# Substitution by substitution: a nanobody against a Methanobrevibacter DUF2283 protein

Target, a DUF2283 domain-containing protein from Methanobrevibacter: MSSGKPLIKNYDYECDALMLKYDGNYDYDYSLELSNDVIVDFDINGIPCAFEFLNASKLFGFDKSSLMNIKKINVSINVTSKLIELSTLIVVLVHNKSVSNRLRNSLANNVNLPELNLAFV

Starting nanobody, numbered sequentially along the chain: EVQLVESGGGVVQPGGSLRLSCVASRIDIRHRLMAWYRQTPGNQRDWLATITPSGRTKYADSVKGRFTVSRDNAKNTVYLQMNSLRPEDTALYYCRDFRDDYWGQGTLVTVSS

All structures and binding outcomes here are computed, not measured.

## Ala52 and Ser53

Alanine in place of Thr52, with serine in place of Pro53, leaves predicted binding about unchanged. In the binder's CDR2, position 52 loses its hydrogen bond to target Glu33, while position 53 trades packing against target Ile39 for hydrogen bonds to Ser31, Asp41 and Glu52. Gains and losses may cancel. The starting nanobody remains the template.

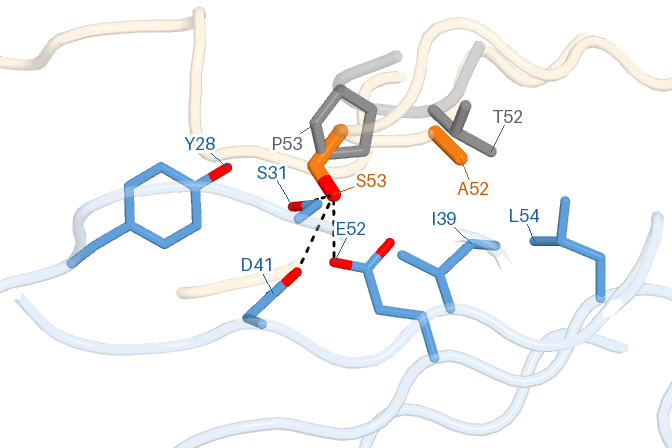
Ala52 and Ser53 (orange) overlay the old side chains (gray) near target Ser31, Ile39, Asp41 and Glu52 (blue). Only one of the repeated predictions is pictured each time, with dashes for its possible hydrogen bonds; the text goes by what most predictions agree on, which may be fewer bonds.

## Ser53 and Lys57

With serine in place of Pro53 and lysine in place of Thr57, the design underperforms in silico. Proline rested against target Ile39, and Thr57 had no lasting contact. No reliable pose emerges to explain the decline.

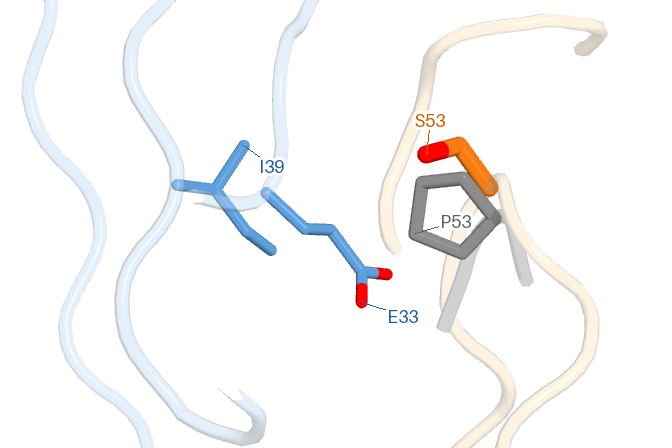
Serine in place of Pro53, with target Glu33 and Ile39.

## Arg31, Tyr56 and Lys99

Arginine in place of His31, tyrosine in place of Arg56 and lysine in place of Arg99 are predicted to weaken binding greatly. All three CDRs are affected: His31 lay against target Tyr30 and Ser31, Arg56 formed a salt bridge with target Asp37, and Arg99 leaned on target Met19, Tyr28 and Asp41. The new pose is uncertain, and no substitution can be singled out.

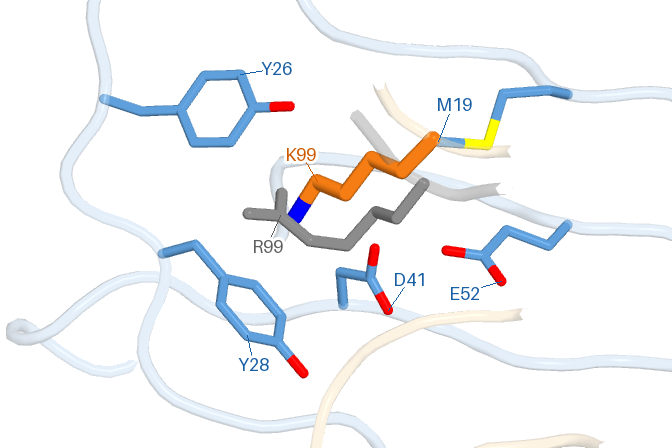
Lysine in place of Arg99, with target Met19, Tyr28 and Asp41.

## Leu29, Ser53 and Leu98

A design with leucine in place of Ile29, serine in place of Pro53 and leucine in place of Phe98 far outperforms the template in silico. Ser53 hydrogen-bonds to target Ser31, Asp41 and Glu52, and also reaches Glu52 through a backbone bond. Unlike proline, serine offers a hydroxyl and a backbone NH, which plausibly suit this acidic patch.

In CDR3, Phe98 covered target Asp12, Ala17 and Met19; the smaller Leu98 stays against Asp12 and adds a backbone hydrogen bond to target Asn10. Binder Leu33 now meets Met19, while Leu29 has no steady contact. Credit belongs to the combination, which becomes the template.

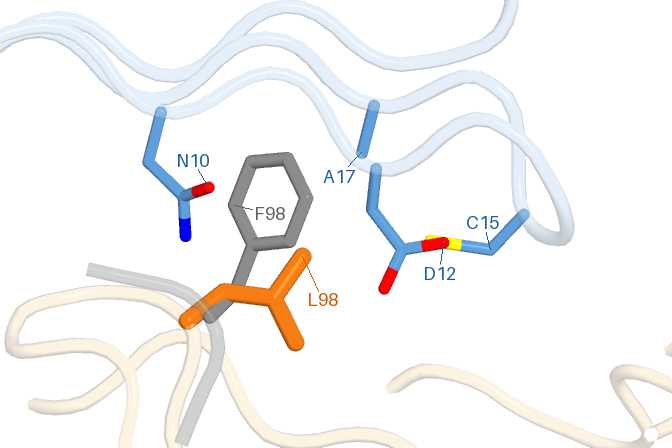
Leucine in place of Phe98, with target Asn10, Asp12 and Ala17.

## Arg53 and Thr54

With arginine in place of Ser53 and threonine in place of Ser54, the modelled interface deteriorates sharply. Arg53 forms salt bridges with target Asp41 and Glu52 but lacks serine's backbone bond. Thr54 only grazes target Glu33, to which Ser54 was hydrogen-bonded, and binder Arg56 loses its salt bridge there. Matching charges apparently cannot offset a poorer fit.

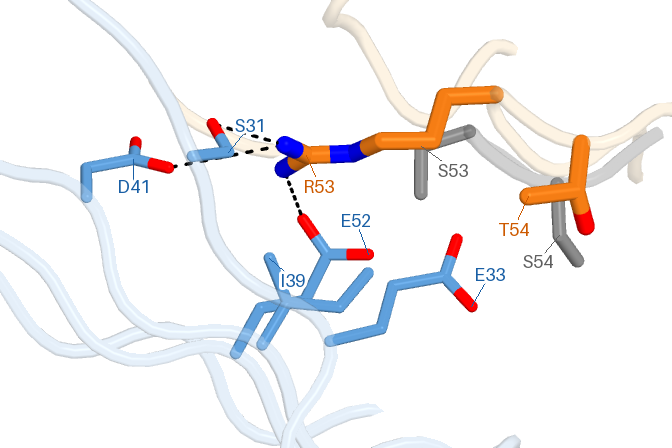
Arg53 and Thr54 overlay the serines near target Glu33, Asp41 and Glu52.

## Ile33, Asp53 and Ser100

Isoleucine in place of Leu33, aspartate in place of Ser53 and serine in place of Asp100 have a strongly negative predicted effect. No dependable pose results. Asp53 may be repelled by target Asp41 and Glu52, Ser100 cannot keep the salt bridge to target Lys21, and Ile33 may fit target Met19 less well.

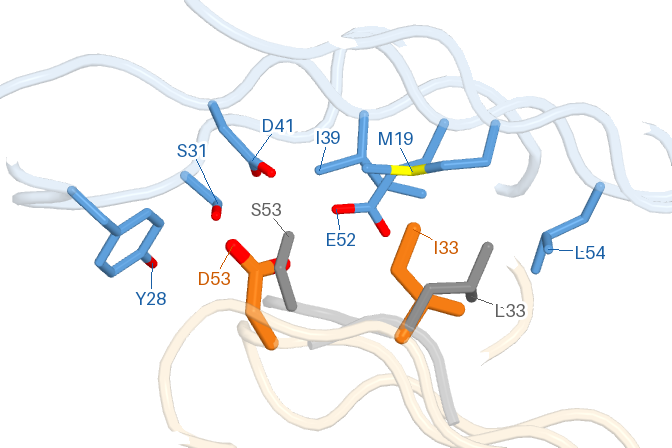
Asp53 and Ile33, laid onto the template's pose, with target Met19, Asp41 and Glu52.

## Tyr101

Tyrosine in place of Asp101 is predicted to impair binding severely. This CDR3 aspartate merely brushes target Asn10, and the variant cannot be placed reliably, so the contacts do not explain the loss.

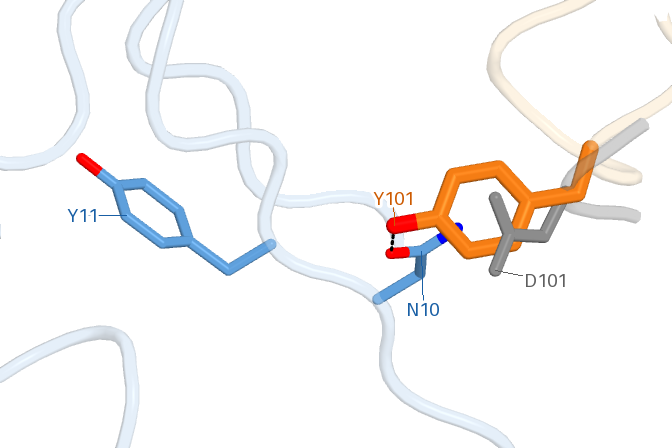
Tyrosine in place of Asp101, with target Asn10 and Tyr11.

## Lys98 and Lys99

With lysine in place of both Leu98 and Arg99, the design underperforms badly in silico. Leu98 engaged target Asn10 and Asp12, and Arg99 lay against target Met19 and Tyr26. The new pose is unresolved, but lysines may pack less well, and they add positive charge to a loop near target Lys21.

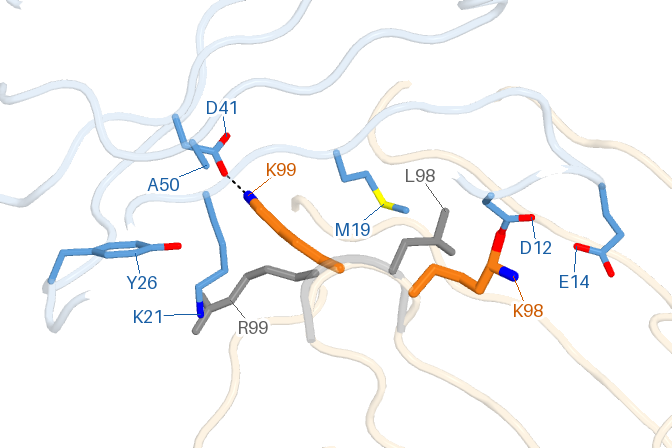
Lysines in place of Leu98 and Arg99, with target Asp12, Met19, Lys21 and Tyr26.

## Tyr31

For tyrosine in place of His31, the predicted effect is negative. Either ring rests against target Tyr28, and binder Arg99 even gains contact with that residue, so the cause is not evident.

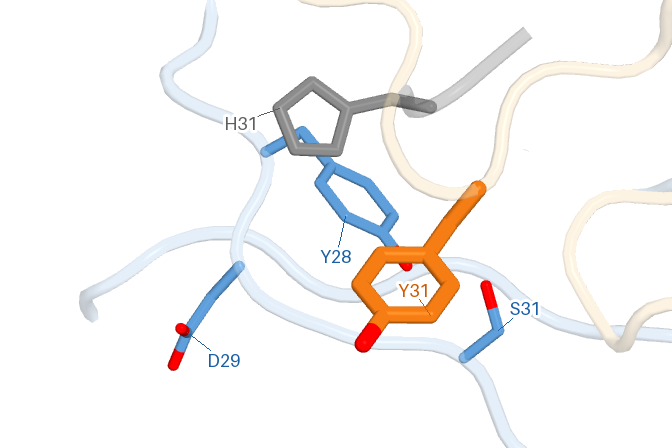
Tyrosine in place of His31, with target Tyr28, Asp29 and Ser31.

## Thr53 and Ser56

Threonine in place of Ser53 and serine in place of Arg56 are predicted to weaken binding greatly. Both positions disengage: the hydrogen bonds of Ser53 vanish, as does the hold of Arg56 on target Glu33 and Asn36. Threonine's extra methyl may crowd its site, and Ser56 is probably too short to reach.

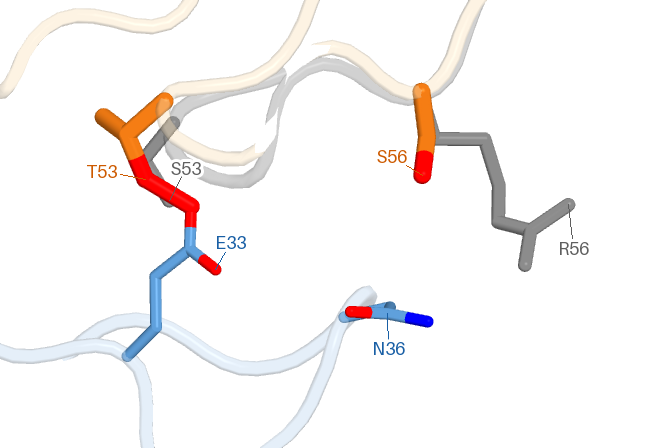
Thr53 and Ser56 overlay the old residues near target Glu33 and Asn36.

## His32, Asn53 and Lys99

Histidine in place of Arg32, asparagine in place of Ser53 and lysine in place of Arg99 have a large negative predicted effect. The pose is undetermined. Since Arg32 had no steady contact, disturbing the hydrogen bonds of Ser53 or the packing of Arg99 seems the likelier cause.

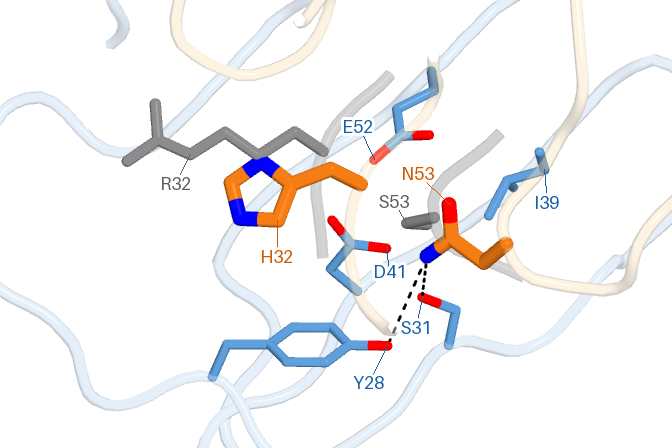
The Asn53 and His32 substitutions, with target Tyr28, Ser31, Asp41 and Glu52.

## Val33 and Lys53

With valine in place of Leu33 and lysine in place of Ser53, the modelled interface deteriorates. The shorter valine gives up leucine's packing against target Met19 and Glu52. Lys53 only skims target Ser31 and Glu33, replacing none of serine's hydrogen bonds despite its complementary charge.

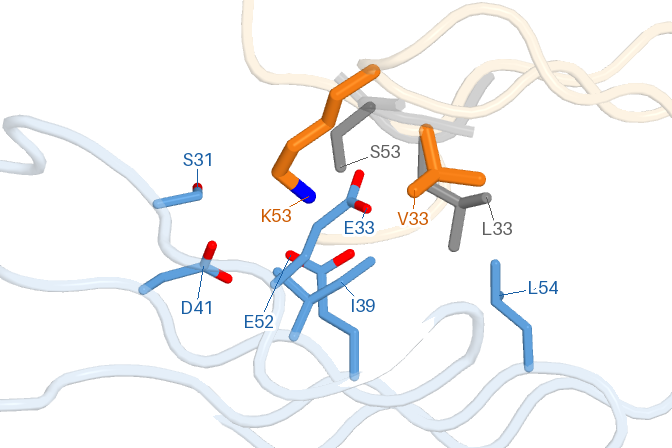
Lys53 and Val33 overlay the old residues near target Ser31, Glu33, Ile39 and Glu52.

## Ala52

Alanine in place of Thr52, now alone, is predicted to improve binding. Threonine pressed against target Ile39 and Leu54, whereas alanine touches them only lightly. No new contact explains the gain, though a smaller side chain may let CDR2 settle more comfortably. Ala52 joins the template.

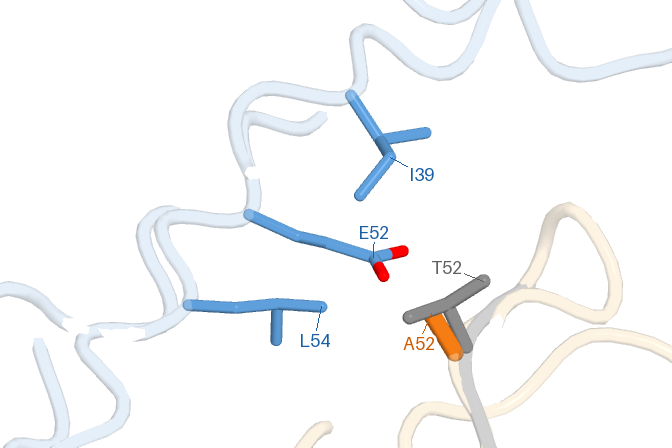
Alanine in place of Thr52, with target Ile39, Glu52 and Leu54.

## Ala28 and Lys57

Alanine in place of Asp28 and lysine in place of Thr57 have an essentially neutral predicted effect. Neither position holds on to the target before or after, and the template is kept as it is.

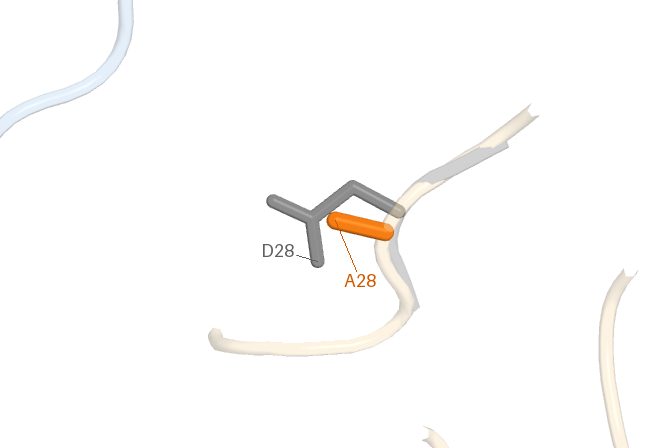
Alanine in place of Asp28, with no target residue close enough to draw.

## Thr52, Pro53 and Phe98

With threonine in place of Ala52, proline in place of Ser53 and phenylalanine in place of Leu98, the design underperforms by a wide margin in silico. The hydrogen bonds of Ser53 and Leu98 disappear, and binder Leu33 leaves target Met19 and Glu52. Only Leu29 distinguishes this design from the start, suggesting that it cannot supply the earlier gain alone.

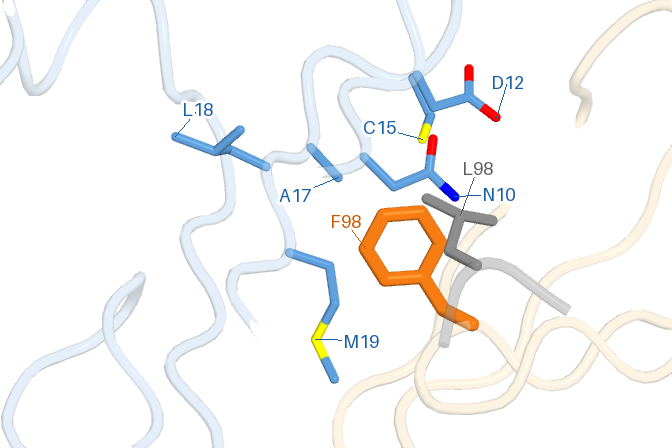
Phenylalanine in place of Leu98, with target Asn10, Asp12, Ala17 and Met19.

## Val54 and His96

Valine in place of Ser54 and histidine in place of Arg96 are predicted to impair binding. Valine keeps the packing but lacks a hydroxyl for target Glu33, while histidine reduces the salt bridge with target Asp12 to a hydrogen bond. Either loss could be responsible.

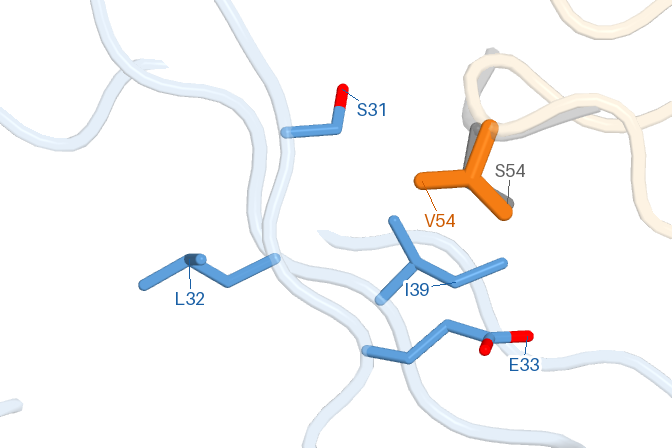
Valine in place of Ser54, with target Ser31, Glu33 and Ile39.

## Tyr54

Tyrosine in place of Ser54 has a strongly negative predicted effect. Serine sat against target Glu33 and Ile39, hydrogen-bonding to the former. The ring is probably too large for that space, though no trustworthy pose confirms this.

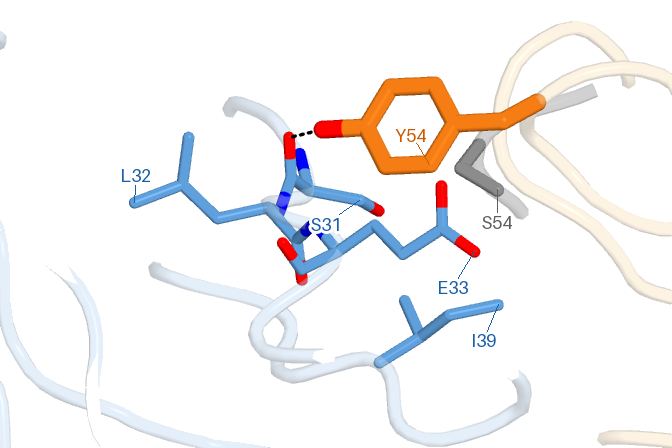
Tyrosine in place of Ser54, with target Ser31, Glu33 and Ile39.

## Asn53 and Gln96

Asparagine in place of Ser53 and glutamine in place of Arg96 are predicted to weaken binding severely. The complex is poorly defined. Neutral glutamine cannot form the salt bridge to target Asp12, and asparagine may be too long to reproduce serine's hydrogen bonds.

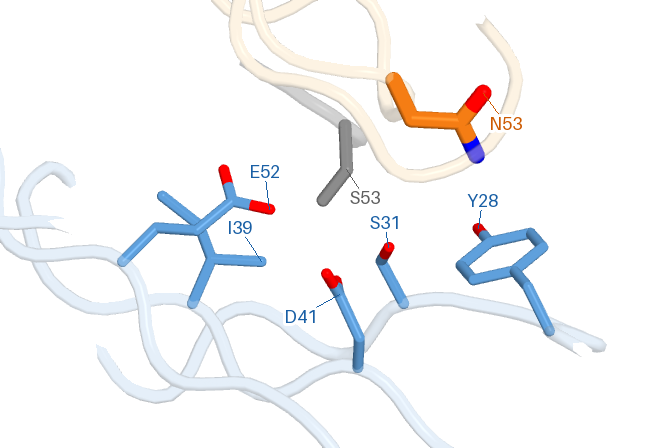
Asparagine in place of Ser53, laid onto the template's pose, with target Ser31, Asp41 and Glu52.

## His32 and Lys57

Histidine in place of Arg32, together with lysine in place of Thr57, is predicted to strengthen binding. Neither position makes steady contact before or after, but binder Arg99 gains a backbone hydrogen bond to target Lys21. The benefit appears indirect and cannot be assigned to either substitution. Both are carried forward.

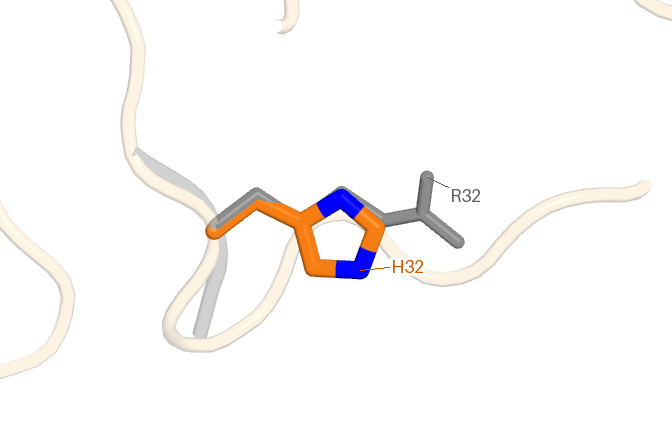
Histidine in place of Arg32, with no target residue close enough to draw.

## What this target wants from a binder

The best design combines Leu29, His32, Ala52, Ser53, Lys57 and Leu98. It far outperforms the starting nanobody in silico, and its interface is modelled with confidence.

Final sequence: EVQLVESGGGVVQPGGSLRLSCVASRIDLRHHLMAWYRQTPGNQRDWLATIASSGRKKYADSVKGRFTVSRDNAKNTVYLQMNSLRPEDTALYYCRDLRDDYWGQGTLVTVSS

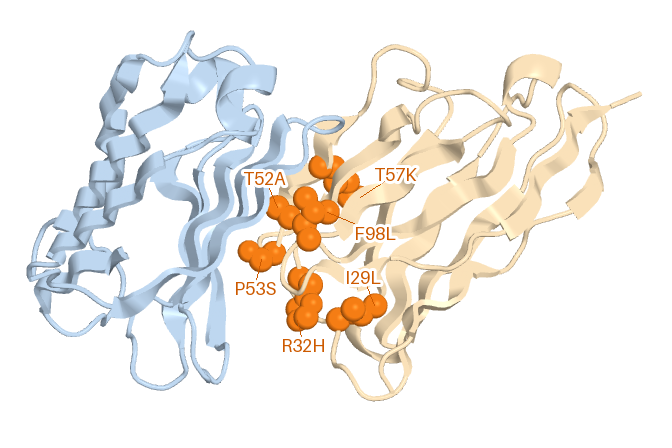
The final complex, with the target pale blue, the binder pale orange and the substituted side chains as orange spheres.

The predictions favor small side chains at binder positions 52 to 54: alanine beside target Ile39 and Leu54, serine bonding to target Ser31, Asp41 and Glu52, and another serine bonding to target Glu33. Context matters, since Ser53 is part of a gain only alongside Leu29 and Leu98.

Around this core, they favor complementary charges, pairing binder Arg56, Lys58, Arg96 and Asp100 with target Glu33, Asp37, Asp12 and Lys21, respectively. Packing comes from His31 on target Tyr28, Leu33 and Arg99 on target Met19, and Leu98 on target Asp12. The framework aromatics Tyr37 and Trp47 cover target Asp12, Glu14 and Cys15.

The predictions disfavor larger residues at binder positions 53 and 54, even ones offering salt bridges, and tyrosine at 31 or 101. Designs replacing Leu33 or the arginines at 56, 96 and 99 also fare worse, although always with other substitutions present, so keeping those residues is the cautious choice.